# Shaping a minibinder against an IrrE N-terminal-like domain-containing protein

The target is a bacterial IrrE N-terminal-like domain-containing protein.

Target sequence: MSKSAEWTKLSQFQKSVIEKQHSEVPVKLGQIAKDLGLVVKKTTLTANISGQIKEEQDGTVNIKINRHDVKTRQRYTLAHEISHFLLHRHLLKDGITDDVLYRSSQSTAIEREADRLAADIIMPMEHVLRLKQLHATDKKGELLYEAIAEDMAVSAIALKNRLGVK

Starting binder sequence: MRLSPEERRRAFRELLALMRANDFDGIVRFMAANDPFFRRLHVRMVGEGVEDEAALRALFDRFEREEQ

Modelled complex:
Amino acid sequence: MSKSAEWTKLSQFQKSVIEKQHSEVPVKLGQIAKDLGLVVKKTTLTANISGQIKEEQDGTVNIKINRHDVKTRQRYTLAHEISHFLLHRHLLKDGITDDVLYRSSQSTAIEREADRLAADIIMPMEHVLRLKQLHATDKKGELLYEAIAEDMAVSAIALKNRLGVK
Amino acid sequence: MRLSPEERRRAFRELLALMRANDFDGIVRFMAANDPFFRRLHVRMVGEGVEDEAALRALFDRFEREEQ
């Protein structure tokens, strides 16, 4: 199966919004967020916070992305926050803050669920496999993974995790 | 941009027709139309994964009571 269990629980509308942006790579995460009705801001956050998602009293869902993170990290953070909206909406009134230090020291089921769905959103397996076949004609090992990751605008580490490579 | 209660009910019937047709692009365009009531309804509908007409009607009725 190329999709996570989390993906299979999404509504047809939720899948349709995401899949519309899977026709090309890199995936247009901002357009996905817009079509889901989410508000995204790139802003200054403290150095140990990559992102935040919170539902306001009026029902608006705001995503903040740390503008000081490298672009591939900003993109993965956005996919991760979208995943929280889709999976963990009941937690958003208190807010979910993605503290880099806190995340790296503790792993919870909620964060693992968001990461699995985020990978499905930002790295559709059909494109990962297509690009692997394309680049394998003249690249091997780390250079192969770096080329795929570059085309998808993700980190090499994220791409290798998607493929189960060490 | 604010709709009367009767205008909202008429607009809601349009939303239901789009849902019946599985016109997902039409739903996205409908929700982009800058009516605060439907923008809030959109976010809740999407976040809850509502695909059932009965569930959407229940959600609309609840929102309508809360607004009025």

All structures and changes in binding described here are computed predictions, unconfirmed by measurement.

## Helix 3 and the binder's loops

Trial 1 makes R44E, G47L and E48W in the binder's helix 3, plus E51N in the following loop. Once these are introduced, the predicted interaction weakens greatly. Originally, binder R44 lies near the positive target residues R89 and K93, G47 and E48 only graze the target, and E51 hydrogen-bonds to the backbone of target Q12. The variant cannot be placed reliably, so no single replacement can be blamed. The starting sequence remains the working design.

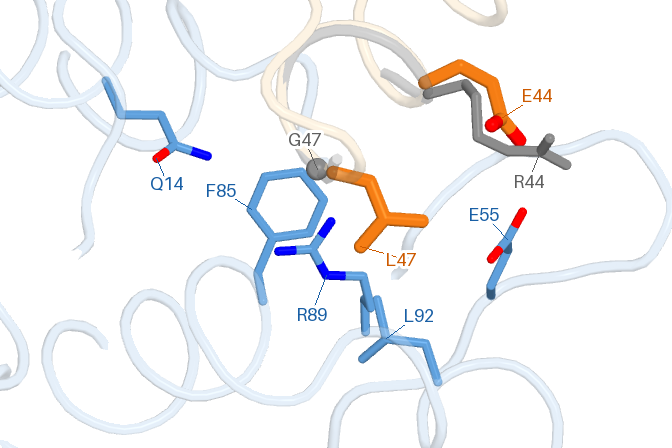
G47L and R44E near target Q14, F85 and R89, with old side chains gray, new ones orange and target residues blue. Only one of the repeated predictions is pictured each time, with dashes for its possible hydrogen bonds; some don't hold up in repeat predictions, and the text doesn't count them.

Trial 2 makes G47Q alone, and there is reason to expect much weaker binding. The glycine just reaches target Q14, F85 and R89, while the glutamine variant has no dependable pose. Glycine has only a hydrogen for a side chain, so its sparse contacts may conceal a tight fit.

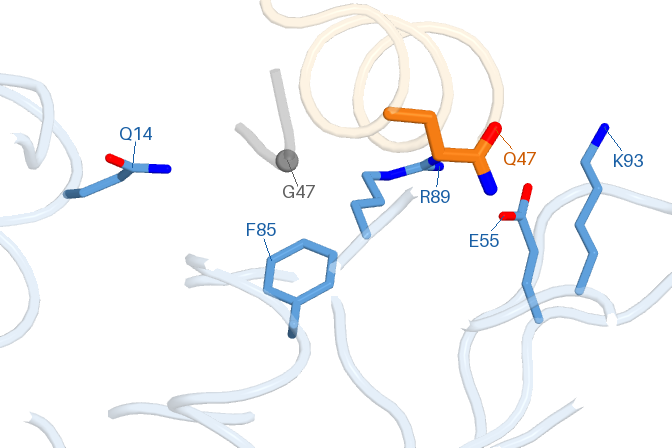
G47Q, laid onto the earlier design's pose, near target Q14, F85 and R89.

Where V43Y is made, in trial 3, predicted affinity drops steeply. The valine rests against target G37 and F85. The new complex is too uncertain to interpret, but a long aromatic side chain plausibly overfills a site that suits compact valine.

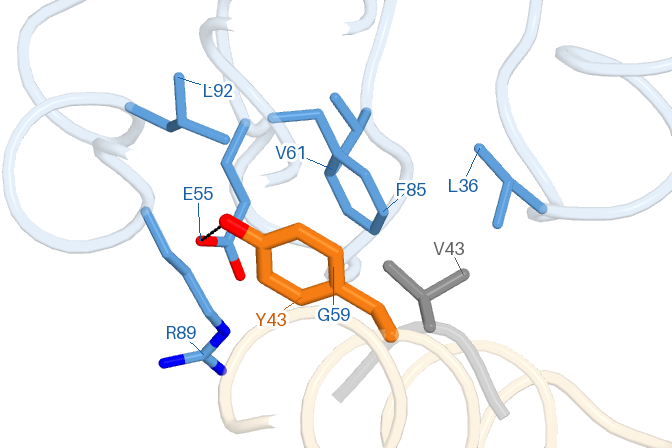
V43Y near target L36, V61 and F85.

Once trial 4 introduces H42L, the modelled interaction strengthens. Histidine lies against target F13 and hydrogen-bonds to the backbone of target D35. Leucine makes no steady contact, although binder R40 now meets target G59. These contacts do not readily explain the gain; leucine's greater preference for helices may contribute. H42L enters the working design.

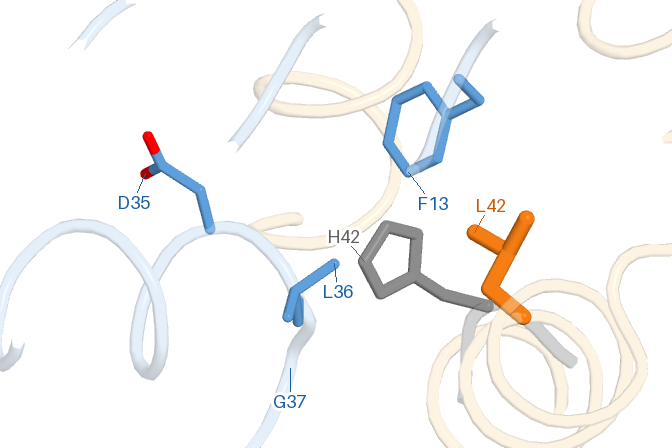
H42L near target F13, D35, L36 and G37.

Trial 5 combines N22R, V43D, V46A and E51R, which are expected to make binding far weaker. Beforehand, binder V43 and V46 both touch target F85, and the loop residues N22 and E51 lie by target Q12. Afterward, no reliable pose emerges. Burying aspartate's charge against a nonpolar surface could be costly, but that replacement is not isolated.

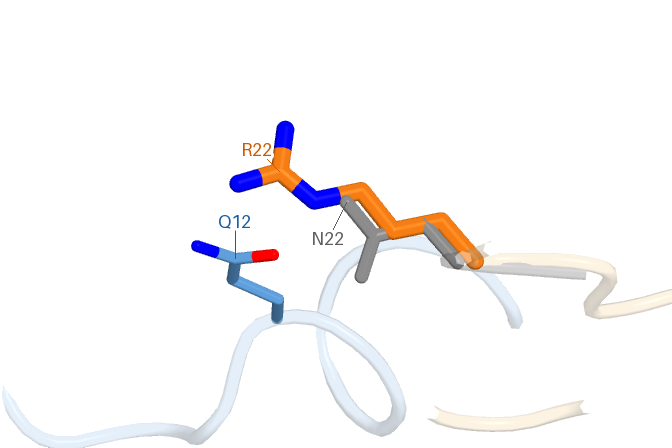
N22R, laid onto the earlier design's pose, near target Q12.

## Helices 2 and 3 around target F13

Where trial 6 makes I27V, A32H, M45L and V46S, computed affinity climbs. In helix 2, V27 keeps isoleucine's contact with target F13, and H32 adds a hydrogen bond to the backbone of target K34. In helix 3, L45 reaches target F13 where methionine had no steady partner. S46 gives up valine's contact with that ring but hydrogen-bonds to the backbone of target L36, as a small hydroxyl side chain is well suited to do. Binder L42 also settles against target F13 and L36. The gain belongs to the group, and all four replacements are carried forward.

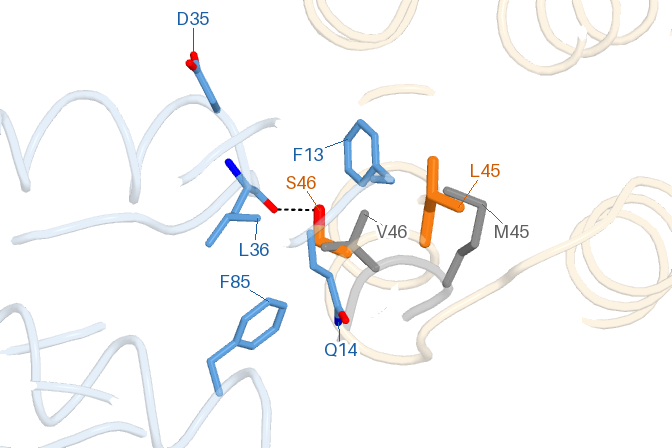
V46S and M45L near target F13, Q14, L36 and F85.

Once trial 7 introduces F24R and V28L in helix 2, the predicted interaction weakens sharply. Binder F24 covers target Q12, F13 and S16, and binder V28 touches target F13 and D35. The variant has no trustworthy placement. Trading an aromatic ring for a charge may spoil this packing, or the larger leucine may crowd it.

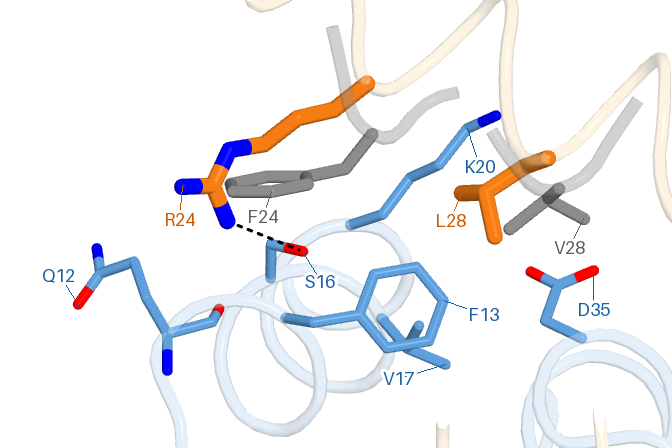
F24R and V28L near target Q12, F13, S16 and D35.

Trial 8 makes V28R, and there is reason to expect much weaker binding. Arginine keeps valine's partners, reaches target V17 and hydrogen-bonds to target S16. However, it brings positive charge close to target K20, and binder D25 stops packing against that lysine. Repulsion and crowding probably outweigh the added contacts.

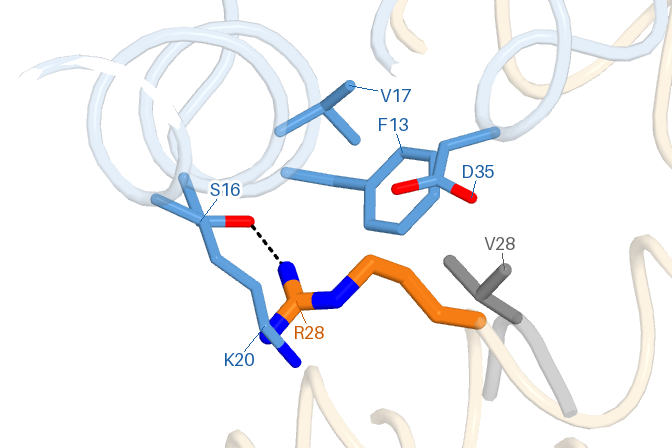
V28R near target F13, S16, V17 and K20.

## The surface between target F13 and F85

Where G47A is made, in trial 9, modelled affinity falls a long way. Alanine presses against target F85 and R89, which glycine only brushes. Since both a methyl group and the earlier glutamine fare badly, the likely explanation is that helix 3 approaches too closely here to accommodate a side chain comfortably.

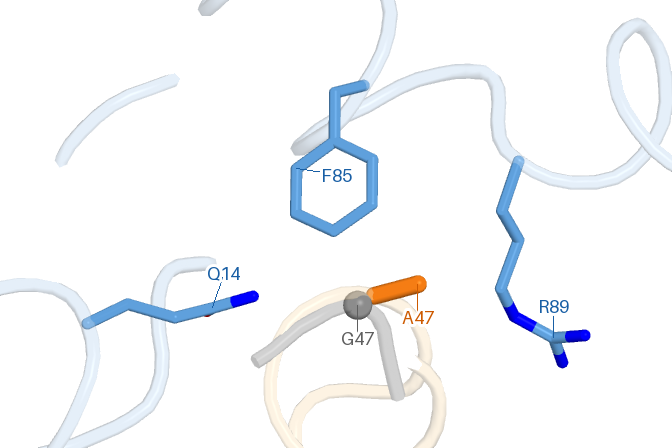
G47A near target Q14, F85 and R89.

Once trial 10 introduces F24M, V27L, S46F and E51L, the computed interaction weakens greatly. Binder position 24 loses target Q12 and S16, and position 27 loses target F13. The new F46 and L51 both reach that ring, but serine's hydrogen bond to target L36 disappears, and binder L42 loses its hold on target F13 and L36. The new nonpolar contacts seem to displace existing ones.

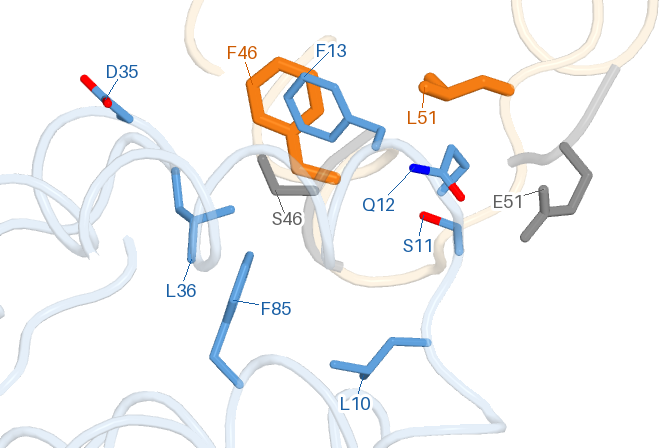
S46F and E51L near target S11, F13, L36 and F85.

Trial 11 pairs V43K with L45I, and binding is expected to be far weaker. Valine nestles against target G37, V61 and F85, whereas lysine only skims them and sits near the positive target R89. Isoleucine keeps leucine's contact with target F13. Lysine is therefore the likelier cause, though the pairing leaves this unproven.

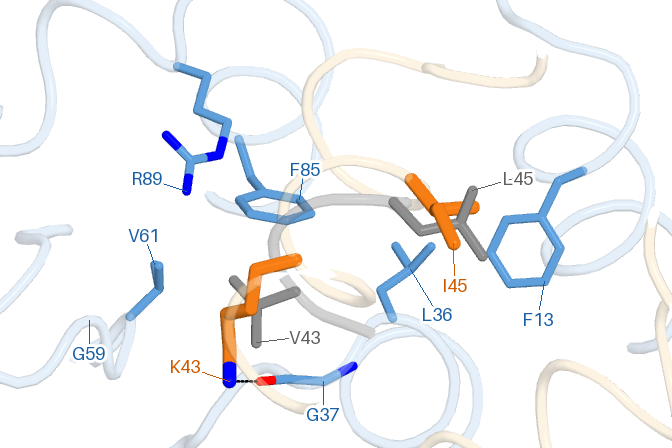
V43K and L45I near target F13, V61, F85 and R89.

Where trial 12 makes S46V, restoring the starting residue, predicted affinity drops steeply. Valine retains the backbone hydrogen bond to target Q14 and regains target F13, but loses the hydrogen bond to target L36. Binder L42 again parts from target F13 and L36. This single reversal shows that serine matters in the working design, probably through both its hydroxyl and its small size.

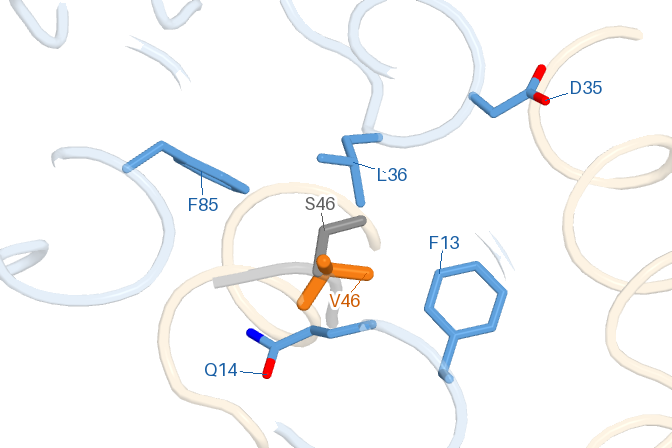
S46V near target F13, Q14, L36 and F85.

## The supporting helices and the contact face

Once trial 13 introduces M19F in helix 1 and E53P in helix 4, the modelled interaction strengthens greatly. Neither position contacts the target steadily before or after, so contacts do not explain the result. Phenylalanine might improve the binder's own packing, and proline might stiffen the beginning of helix 4, but their contributions cannot be separated. Both join the working design.

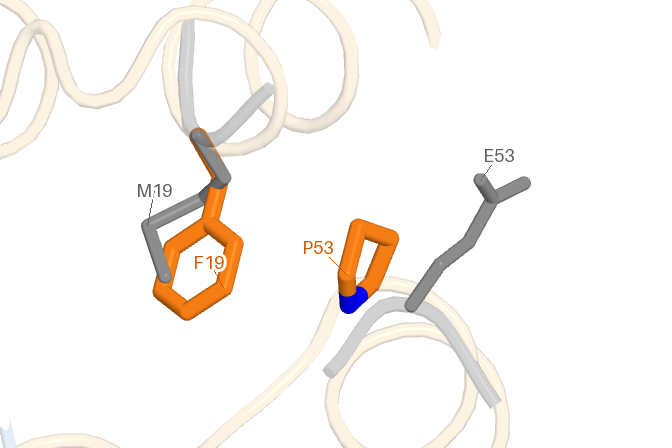
M19F and E53P, with no target residue close enough to be drawn.

Trial 14 combines F24Y, D25Q, S46F and G47I, and there is reason to expect much weaker binding. Tyrosine keeps phenylalanine's partners, but neutral glutamine loses aspartate's salt bridge with target K20. Binder F46 adds nonpolar contacts while forfeiting the hydrogen bond to target L36, and I47 lies against target F85 and R89. Lost polar interactions and crowding could both contribute.

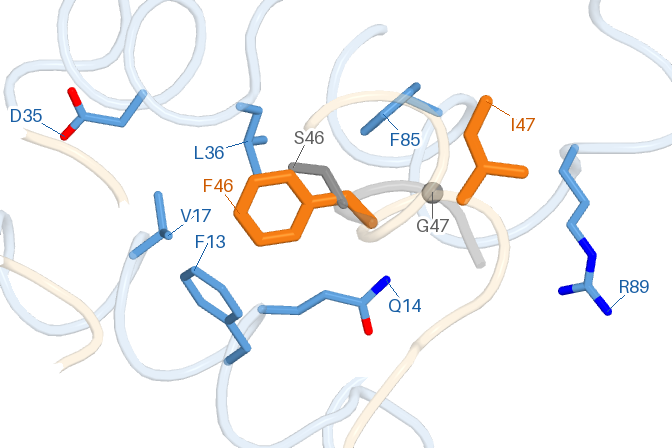
S46F and G47I near target F13, L36, F85 and R89.

Where L45V is made, in trial 15, computed affinity is roughly preserved. Valine touches target F13 as leucine does, suggesting some freedom in the size of the nonpolar side chain here. The working design keeps leucine.

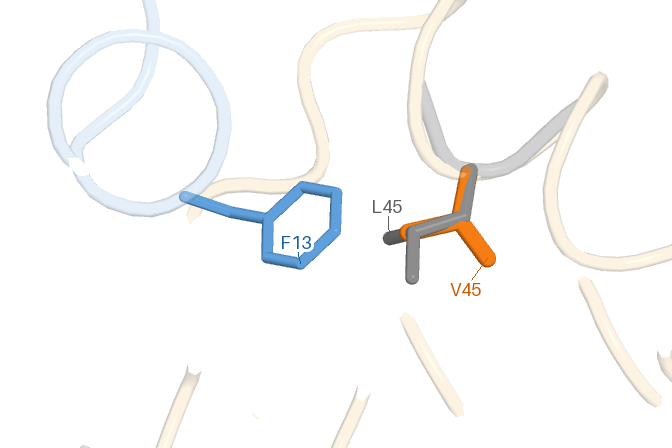
L45V near target F13.

## The rim at target S11 and Q12, and the neighbouring core

Once trial 16 introduces E51Q, the predicted interaction persists essentially unaltered. Both versions of this loop residue rest against target S11, so the negative charge appears dispensable when the shape is similar. The working design keeps glutamate.

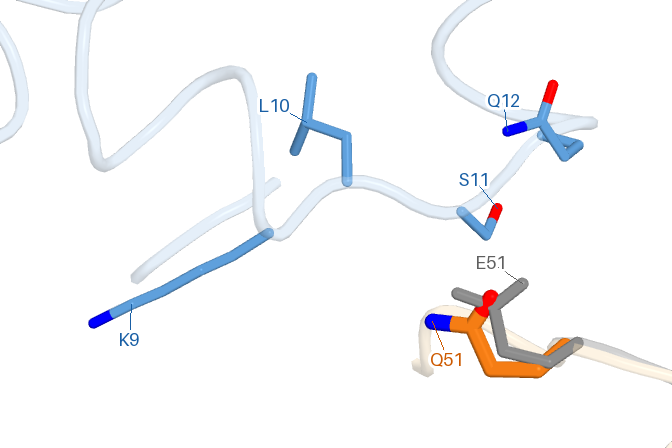
E51Q near target K9, S11 and Q12.

Trial 17 makes F24Y, H32E, R44W and S46I, which are expected to leave binding far weaker. Binder Y24 retains the ring's contacts, and W44 replaces a like-charge approach to target R89 with packing. However, E32 loses histidine's hydrogen bond to target K34 and puts negative charge beside target D35, while I46 loses the hydrogen bond to target L36. These costs may overwhelm any benefit from tryptophan.

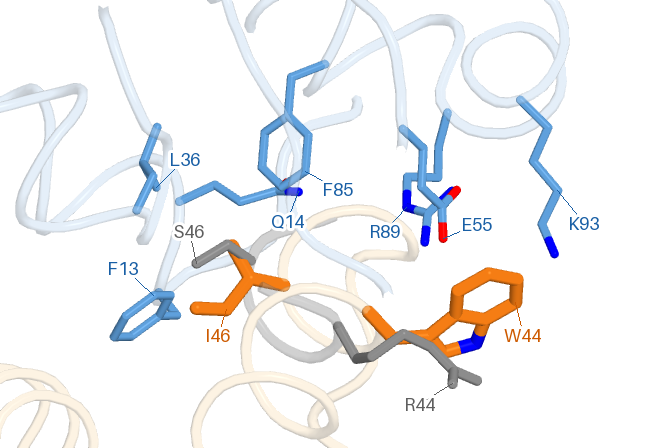
S46I and R44W near target F13, L36, F85 and R89.

Where trial 18 makes N22T, S46A, G47Y and E51M, modelled affinity falls sharply. The loop contacts change little: T22 still grazes target Q12, and M51 still meets target S11. Alanine lacks serine's hydrogen bond to target L36. Tyrosine lies against target F85 and R89 and hydrogen-bonds to target E55, yet occupies a position where even alanine fares badly. The helix 3 replacements are the likelier causes.

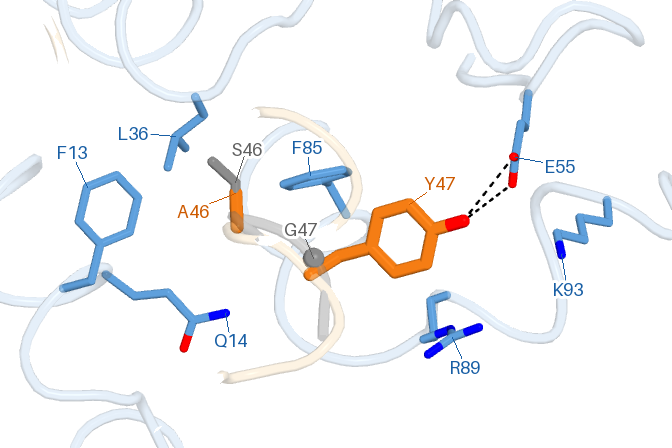
S46A and G47Y near target L36, E55, F85 and R89.

Once trial 19 introduces F24V and E51K, the computed interaction weakens, though less severely than in the other losses. Valine keeps target F13 and S16 but no longer reaches target Q12, and lysine loses glutamate's contact with target S11. Thinner coverage of this rim may explain the decline, and neither replacement is kept.

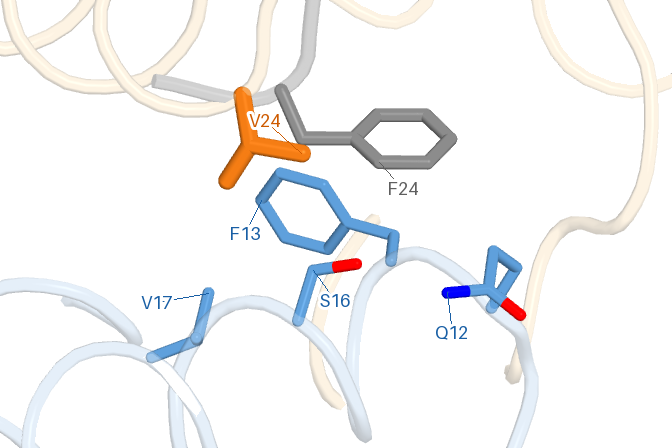
F24V near target Q12, F13 and S16.

## What this target wants from a binder

The best design overall comes from trial 13 and is predicted to bind far more strongly than the start. It carries M19F, I27V, A32H, H42L, M45L, V46S and E53P, and its interface is modelled with confidence.

Final binder sequence: MRLSPEERRRAFRELLALFRANDFDGVVRFMHANDPFFRRLLVRLSGEGVEDPAALRALFDRFEREEQ

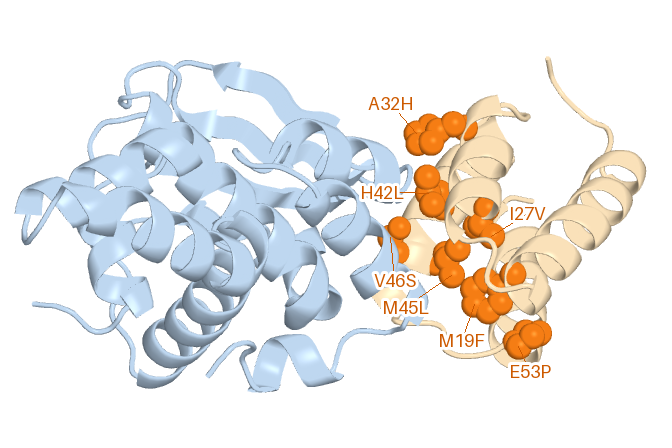
The whole final complex, with the target pale blue, the binder pale orange and side chains that differ from the start as orange spheres.

The predictions favor a nonpolar cradle around target F13, formed by binder F24, V27, V28, L42 and L45, with compact V43 against target G37, V61 and F85. They also favor small residues nearby on helix 3: serine at 46, hydrogen-bonded to target Q14 and L36, and glycine at 47. Around this core, binder D25 pairs with target K20 and binder H32 bonds to the backbone of target K34, although neither is tested alone. Binder position 45 tolerates valine and position 51 tolerates glutamine. Away from the contact face, binder F19 and P53 are favored as a pair.

The clearest things to avoid in the binder are a side chain at 47, valine in place of serine at 46, tyrosine's bulk at 43 and arginine at 28 near target K20. Combined replacements also cast doubt on charge at 43, an acid at 32 and loss of the aromatic ring at 24. On this surface, the predictions appear to favor close fit and compatible charge over simply adding contacts.